The target is a viral A-type inclusion protein from Spirosoma, possibly a single domain of it: MNQVKTAITIVLGFALVACQSNSSTGSEGSSAESTEQATTSSSAIADVEKQIMAVHDSVMPAMSDLMRLRKQINQQLTELDAKPASKELTQRKEQGRNLTAELTKAEEGMMAWMHQYNGDTLKTLSEDKALDYLKDQHQKVNAMSQLMRKSITDAQTYLK

The starting design was an 87-residue minibinder: SEEIFDKIKEILDKLSGSRNKNAVRFFRYQFGPLIRELEAKDDDDDKDEVIEDLIELLRQMLKYFDDDEVRRAIERLLKIAEERKNG

A model of the two together, with the target as the first chain:
């Protein structure tokens, strides 16, 4: 252990502050009365957005793992290329290539979703259309999350 | 290590103004584990692996950020990390 640890600890605390703004500070008394005329509509939209962000946040740690697994499989493929050809090695290499393609597809899908998910779009929509947009986006992010988790699990099994 | 941490901070500062808040949250989250791994490793060969992981993360960031200031900050760190890997 050395002096580098102290500086890095400050950076790690930074990431936790990005969660859950404002909801935990509210004492219940004043917010219930002052916002009741608009709160129902805003609450439904906020709930779906919160669900979407919960899915997104749950897969954030997996993106680093995905990149590492792809590198590990590619390293094994390079090692297998140095060995005499055989039916078993050919099947092993094809499986490895298929898994790296699946990992890449999952990564690109989640990154594309993050790029196209647009809070400005919500601001231009009526409440009903905003909820429809969010429900569609919730389905999309769930599908991408499932693809990512499956690709990671399959890669882990391959590397065992 | 001090230079790499300073450049990560520069990237995070420039990201604070980005309209793509989901990408910003993602990359902030990814830097934390890399920093912890770099801190925890005693062996220089093990640190080289973390540097390679950092390089890959930075290359992914370049695919998804088109803001010139953010991109230049990423490219500066990428150059430092690649030079360290090759040195």
């Amino acid at each position: 252990m050395n002096q580098v640890k102290t500086a890095i600890t400050i950076v790690l605390g930074f990431a936790l502050v990005a969660c859950q703004s404002n909801s935990s500070t509210g004492s219940e008394g004043s917010s219930a009365e002052s916002t009741e005329q608009a709160t129902t509509s805003s609450s439904a939209i906020a709930d779906v957005e919160k669900q979407i962000m919960a899915v997104h946040d749950s897969v954030m740690p997996a993106m680093s793992d995905l990149m590492r697994l792809r590198k590990q499989i590619n390293q094994q493929l390079t090692e297998l290329d140095a060995k005499p050809a055989s039916k078993e090695l050919t099947q092993r290499k094809e499986q490895g290539r298929n898994l790296t393609a699946e990992l890449t597809k999952a990564e690109e899908g989640m990154m594309a979703w993050m790029h196209q998910y647009n809070g400005d779009t919500l601001k231009t929509l009526s409440e009903d259309k905003a909820l429809d947009y969010l429900k569609d986006q919730h389905q999309k992010v769930n599908a991408m999350s499932q693809l990512m988790r499956k690709s990671i699990t399959d890669a882990q099994t391959y590397l065992k | 290590s001090e230079e790499i941490f300073d450049k990560i901070k520069e990237i995070l500062d420039k990201l604070s103004g980005s309209r793509n808040k989901n990408a910003v949250r993602f990359f902030r989250y990814q830097f934390g584990p890399l920093i912890r791994e770099l801190e925890a490793k005693d062996d220089d060969d093990d640190k080289d692996e973390v540097i390679e992981d950092l390089i890959e993360l930075l290359r992914q960031m370049l695919k998804y950020f088109d803001d010139d200031e953010v991109r230049r900050a990423i490219e500066r760190l990428l150059k430092i990390a690649e030079e360290r890997k090759n040195g």

The site was mostly helical and rich in methionine. The target's Met53, Met60, Met63, Met67, Met111 and Met114 formed an oily surface, bordered by His56, Asp57, Arg70, Lys71, Glu107 and His115. The binder met it chiefly with its second and third helices. All structures and binding effects described here were predicted by computer, and none was measured.

The first step made the changes R25W and E39Q, and computed binding went down. Arg25 had rested against the target's Met53 and paired with its Asp57, while Glu39 had touched its Lys5. Tryptophan cannot form that salt bridge, but the variant could not be placed reliably, so the cause stayed uncertain.

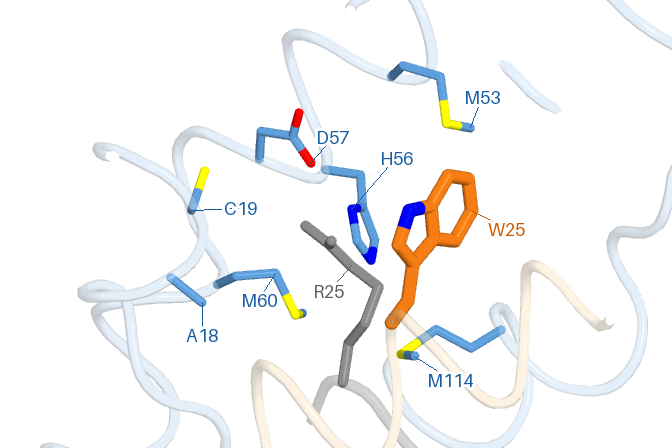
R25W near the target's Met53, His56 and Asp57, with the old side chain gray, the new one orange and target residues blue. The close-ups each come from a single predicted structure, whose polar contacts are dashed; some don't hold up in repeat predictions, and the text doesn't count them.

With F27Y, R28L and E52K, computed binding held about level. Tyr27 kept the contact with the target's Met111 and added a hydrogen bond to its His115, and Leu28 reached its Leu12. Position 52 lost its salt bridge to the target's Lys71, so gains and losses may have cancelled.

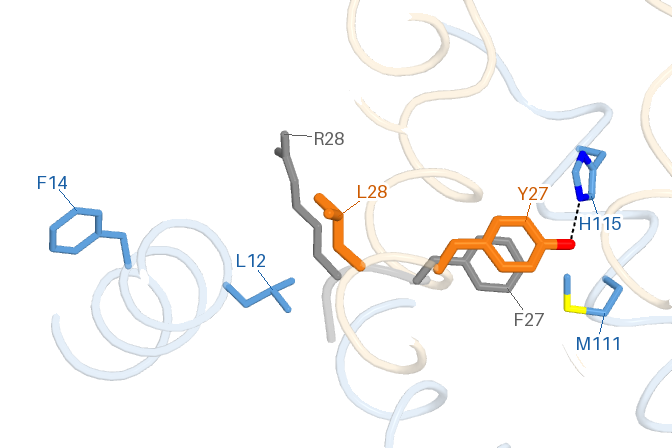
F27Y and R28L with the target's Leu12, Met111 and His115.

A23V and Q60K sent computed binding up. Ala23 had made no lasting contact, whereas the larger valine leaned on the target's Met114 and His115. In the third helix, Lys60 turned glutamine's hydrogen bond with the target's Glu107 into a salt bridge, although it lay near the target's positive Arg70. Either change could have helped, and both entered the parent sequence.

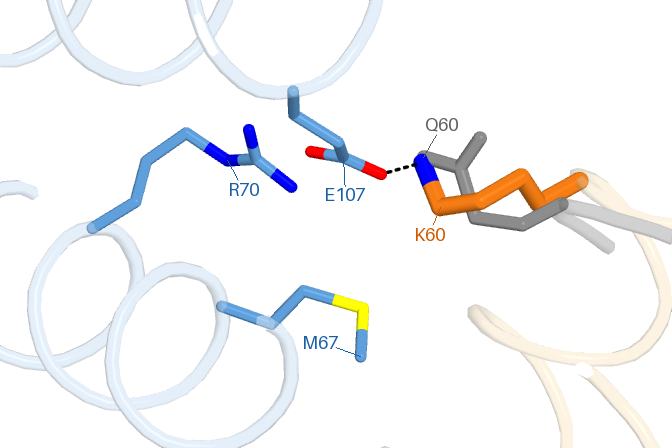
Q60K among the target's Met67, Arg70 and Glu107.

Computed binding went down after R28E and D53P. Position 28 touched the target in neither form, but the binder's Asp53 had paired with the target's Lys71. Proline removed that charge and may have bent the third helix, whose Glu52 and Glu56 also lost their salt bridges.

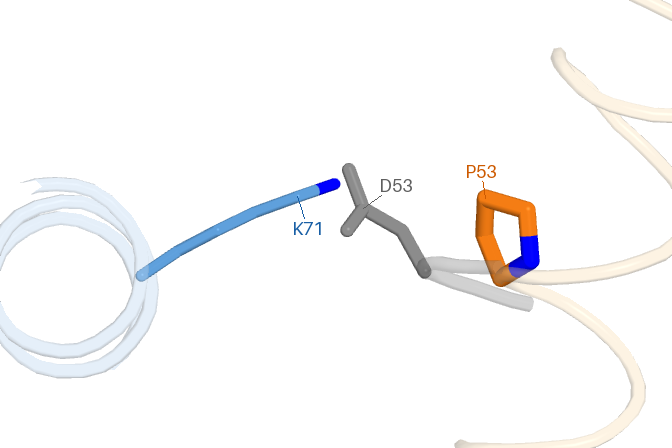
D53P beside the target's Lys71.

F26Y and E39D left computed binding essentially unchanged. Phe26, in the second helix, had nestled among the target's Met60, Met63, Met111 and Met114. Tyrosine kept those contacts and hydrogen-bonded to the target's Glu107, to no evident benefit. Position 39 stayed clear of the target.

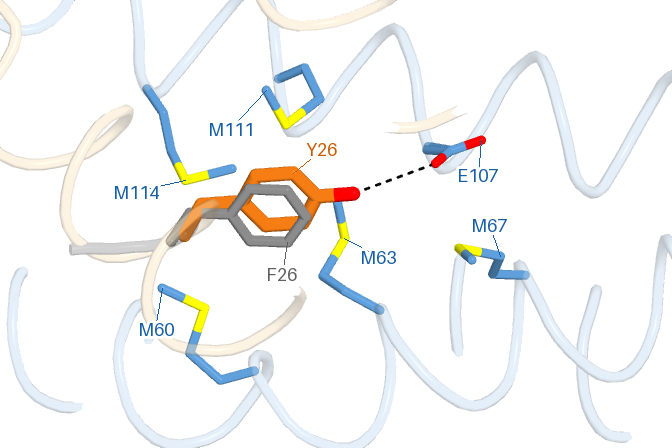
F26Y with the target's Met60, Met63, Glu107, Met111 and Met114.

The next step combined N22P, M61N and Y64L, and computed binding fell. Where Asn22 had only grazed the target, proline fitted against its Met53, His56, Trp113, Met114 and Tyr117. Asn61 brushed the target's Met111, and Leu64 kept tyrosine's neighbours and added Met114. However, the binder shifted, pulling Phe27 off Met111 and breaking the salt bridges of its Arg19 and Glu52. Those losses may have outweighed the new packing.

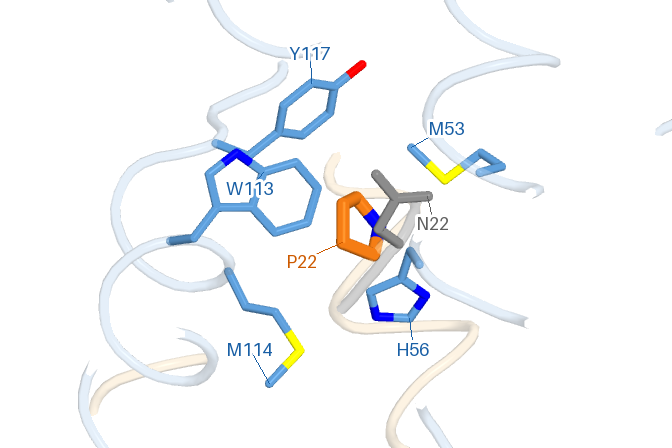
N22P by the target's His56, Trp113 and Tyr117, with the old binder overlaid on the new pose.

When N22P was paired with D68P, computed binding went up. Pro22 filled the same niche, and its backbone hydrogen-bonded to the target's His56. Proline often suits the start of a helix, and here its ring also met nonpolar surface. Position 68, in the fourth helix, never engaged the target, so Pro22 was the likelier contributor, though it was not tested alone. Both prolines were carried forward, despite lost salt bridges from the binder's Glu52 and Glu56.

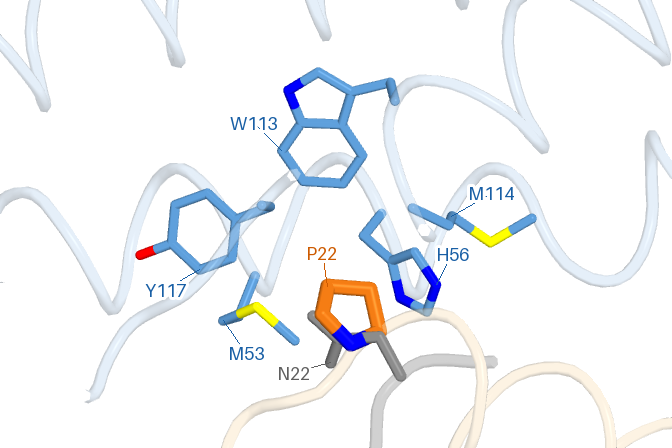
N22P amid the target's Met53, His56, Trp113, Met114 and Tyr117.

R19Q, P22L and Y29R brought computed binding down. Position 19 still only skimmed the target's Asp120, and leucine kept all of proline's partners, though without its rigidity. Arg29 gained a salt bridge to the target's Asp57 but gave up tyrosine's contact with its Pro61. The binder's Gln30 also lost a hydrogen bond to the target's Ser64. No single culprit stood out.

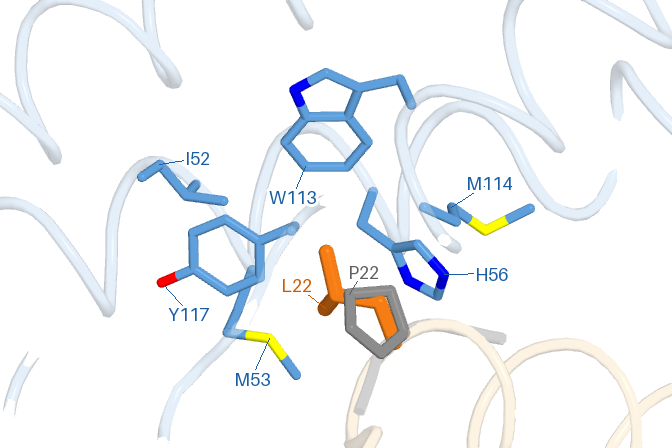
P22L with the target's Met53, His56, Trp113 and Tyr117.

After F26E and Y29W, computed binding dropped. Trp29 lay on the target's Met60 and Pro61, just as tyrosine had. Glu26 lost touch with the target's Met111 and placed a charge among methionines, probably the costlier change, since an oily pocket cannot replace the water a carboxylate leaves behind.

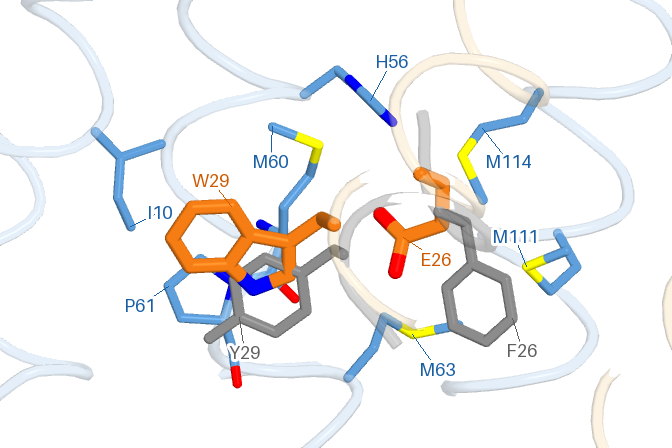
F26E and Y29W against the target's Met60, Pro61, Met63 and Met114.

Computed binding declined with P22D and Y64M. Of proline's partners on the target, Asp22 retained only His56, suggesting that a small charged group covered this niche poorly. Met64 still touched the target's Met111 and His115, but the backbone hydrogen bond from position 64 to His115 was gone.

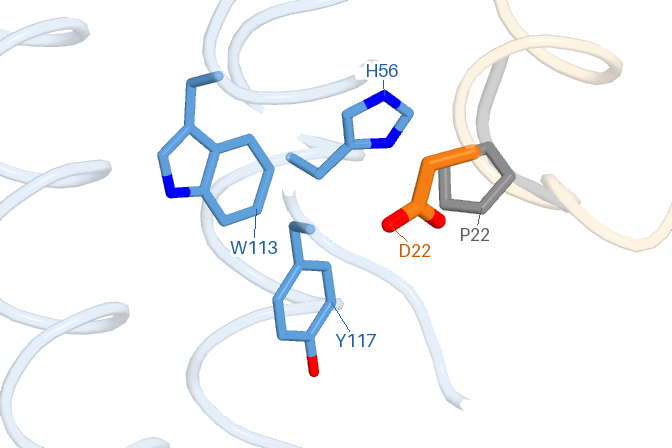
P22D near the target's His56, Trp113 and Tyr117, with the old binder superimposed on the new pose.

Q30M, P33E and E49S came next, and computed binding rose. Gln30 had hydrogen-bonded to the target's Ser64 and touched its Met67, whereas methionine simply rested on Ser64. The binder shifted, bringing its Lys60 against Met67. Positions 33 and 49 had no stable target contact before or after. The contacts did not clearly explain the gain, though removing a proline may have eased the binder's fold. All three changes joined the parent sequence.

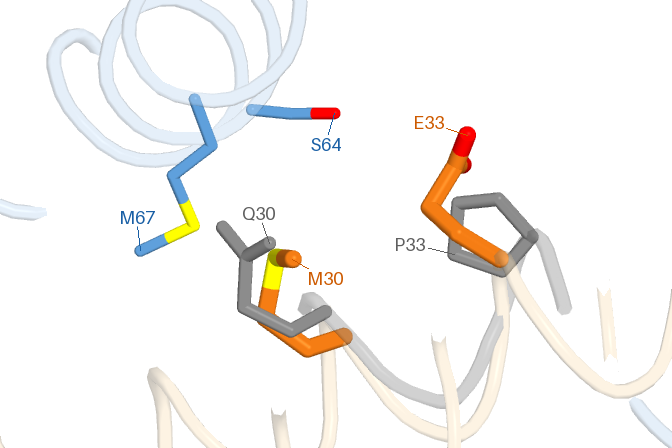
Q30M and P33E with the target's Ser64 and Met67, the old binder laid over the new pose.

F26N, M61N and Y64L drove computed binding far down. In this parent sequence, Phe26 lay among the target's Met63, Met67, Met111 and Met114, while the small, polar asparagine reached only Met60 and Met114. Asn61 picked up the target's Met111, but Leu64 lost it, along with the backbone hydrogen bond to His115.

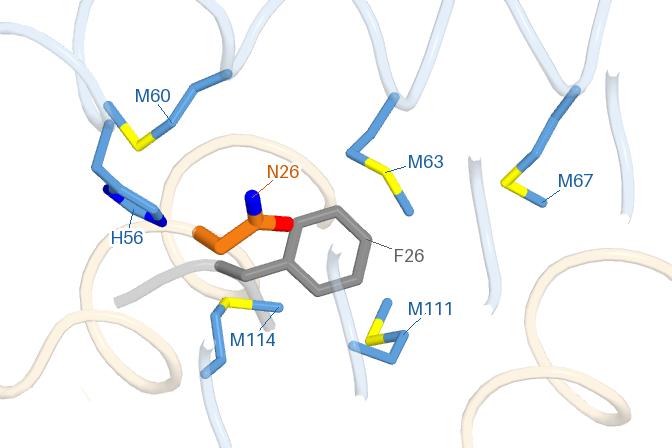
F26N among the target's Met60, Met63, Met67, Met111 and Met114.

With just F26N and M61N, computed binding went down steeply too. Both asparagines made the same contacts as in the previous step, and the binder's Lys60 again left the target's Met67. The large drop therefore did not require the change at Tyr64.

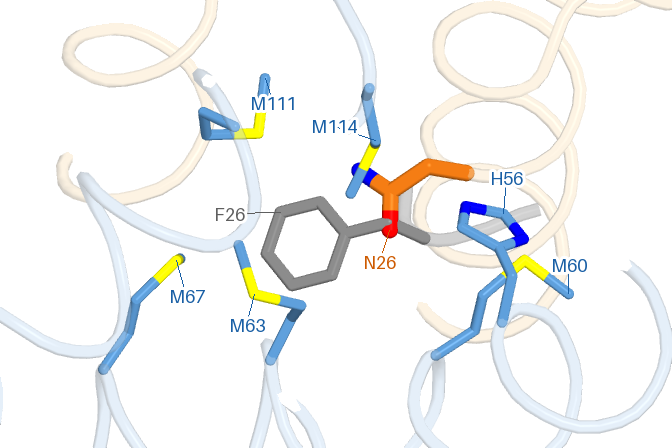
F26N with the target's Met63, Met67, Met111 and Met114.

K21E and M61N hardly moved computed binding. Glu21 made a glancing new contact with the target's Met53. Asn61, where methionine had made no lasting contact, met the target's Met111 and hydrogen-bonded to its His115, while the binder's Phe26 and Phe27 slipped off Met111. Since M61N was tolerated here, F26N looked like the main source of the two steep drops.

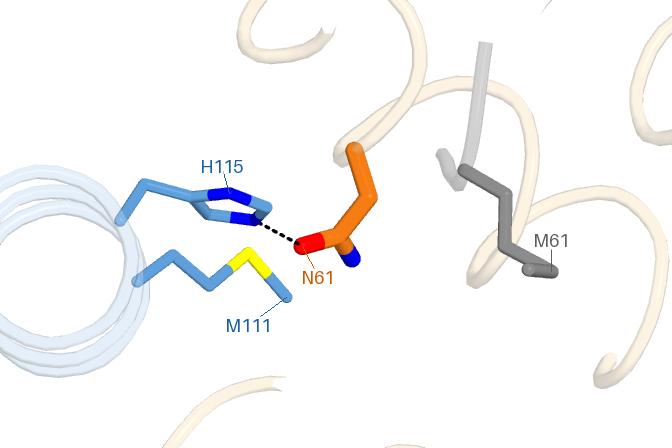
M61N next to the target's Met111 and His115.

A large fall in computed binding followed F26N, M61N and R76E. The asparagines repeated their earlier contacts, and position 76, in the fourth helix, stayed away from the target. A new hydrogen bond from the binder's Ser49 to the target's Lys71 apparently could not make up for the missing ring.

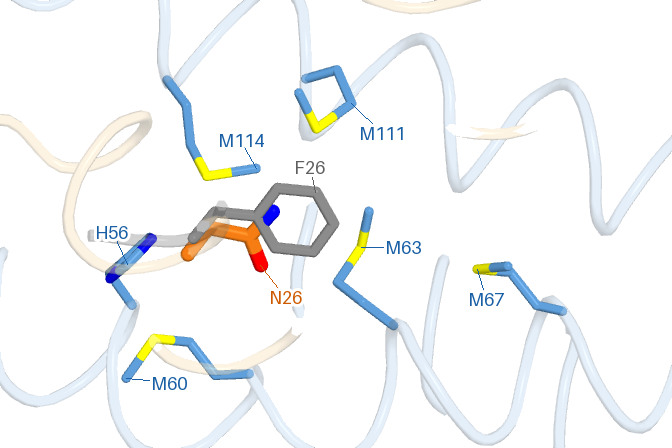
F26N beside the target's Met60, Met63, Met67 and Met114.

R25K, F26N and K85V took computed binding down. Lys25 preserved the salt bridge to the target's Asp57 and traded contact with its Met53 for Met60. Asn26 touched only the target's Met114, and position 85 lay outside the interface. The drop was smaller than in the earlier F26N steps, perhaps because Met61 remained or because the binder's Met30 now reached the target's Met63 and Met67.

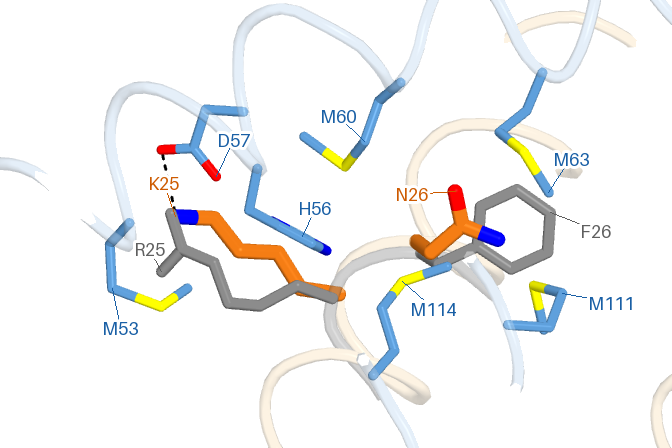
F26N and R25K with the target's Asp57, Met60 and Met114.

Computed binding also went down with I4L, R25K and F26N. Position 4, in the first helix, made no steady contact in either form, and Lys25 and Asn26 sat as in the previous step. The loss of Phe26 was again the likeliest cause.

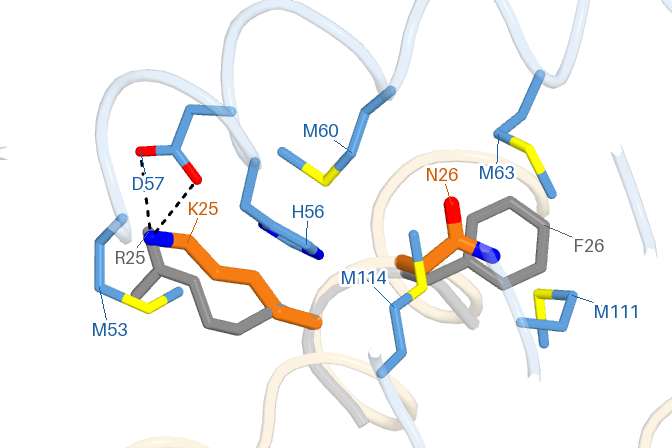
F26N and R25K near the target's His56, Asp57, Met60 and Met114.

The best design carried N22P, A23V, Q30M, P33E, E49S, Q60K and D68P. Its computed binding was far above that of the start, and its interface was predicted with confidence.

Its sequence was: SEEIFDKIKEILDKLSGSRNKPVVRFFRYMFGELIRELEAKDDDDDKDSVIEDLIELLRKMLKYFDDPEVRRAIERLLKIAEERKNG

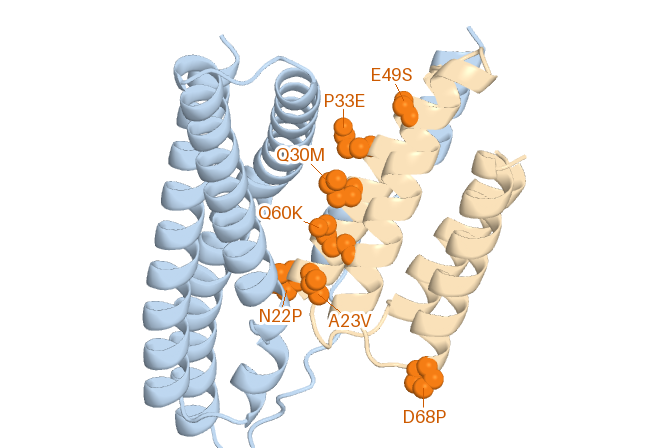
The final complex, with the target pale blue, the binder pale orange and side chains that differ from the start as orange spheres.

Against this target, the predictions favored above all an aromatic ring at binder position 26, seated among the methionines. Phenylalanine and tyrosine both served, while every variant with asparagine or glutamate there lost computed binding. They also favored nonpolar cover nearby, with Pro22 in the niche by the target's Trp113 and Tyr117, and Val23 on its Met114. The binder's Phe27 and Tyr64 covered the target's Met111, its Tyr29 lay over Met60 and Pro61, and its Met30 rested on Ser64.

Charges fitted best at the rim, where the binder's Arg25, Asp53 and Lys60 paired with the target's Asp57, Lys71 and Glu107, respectively. Because changes came in groups, these preferences are inferences. The predictions argued most strongly against small polar or acidic side chains at position 26, and more tentatively against aspartate at 22, tryptophan at 25 and proline at 53. Extra hydrogen bonds did not reliably raise computed binding, so covering the methionine surface appeared to come first.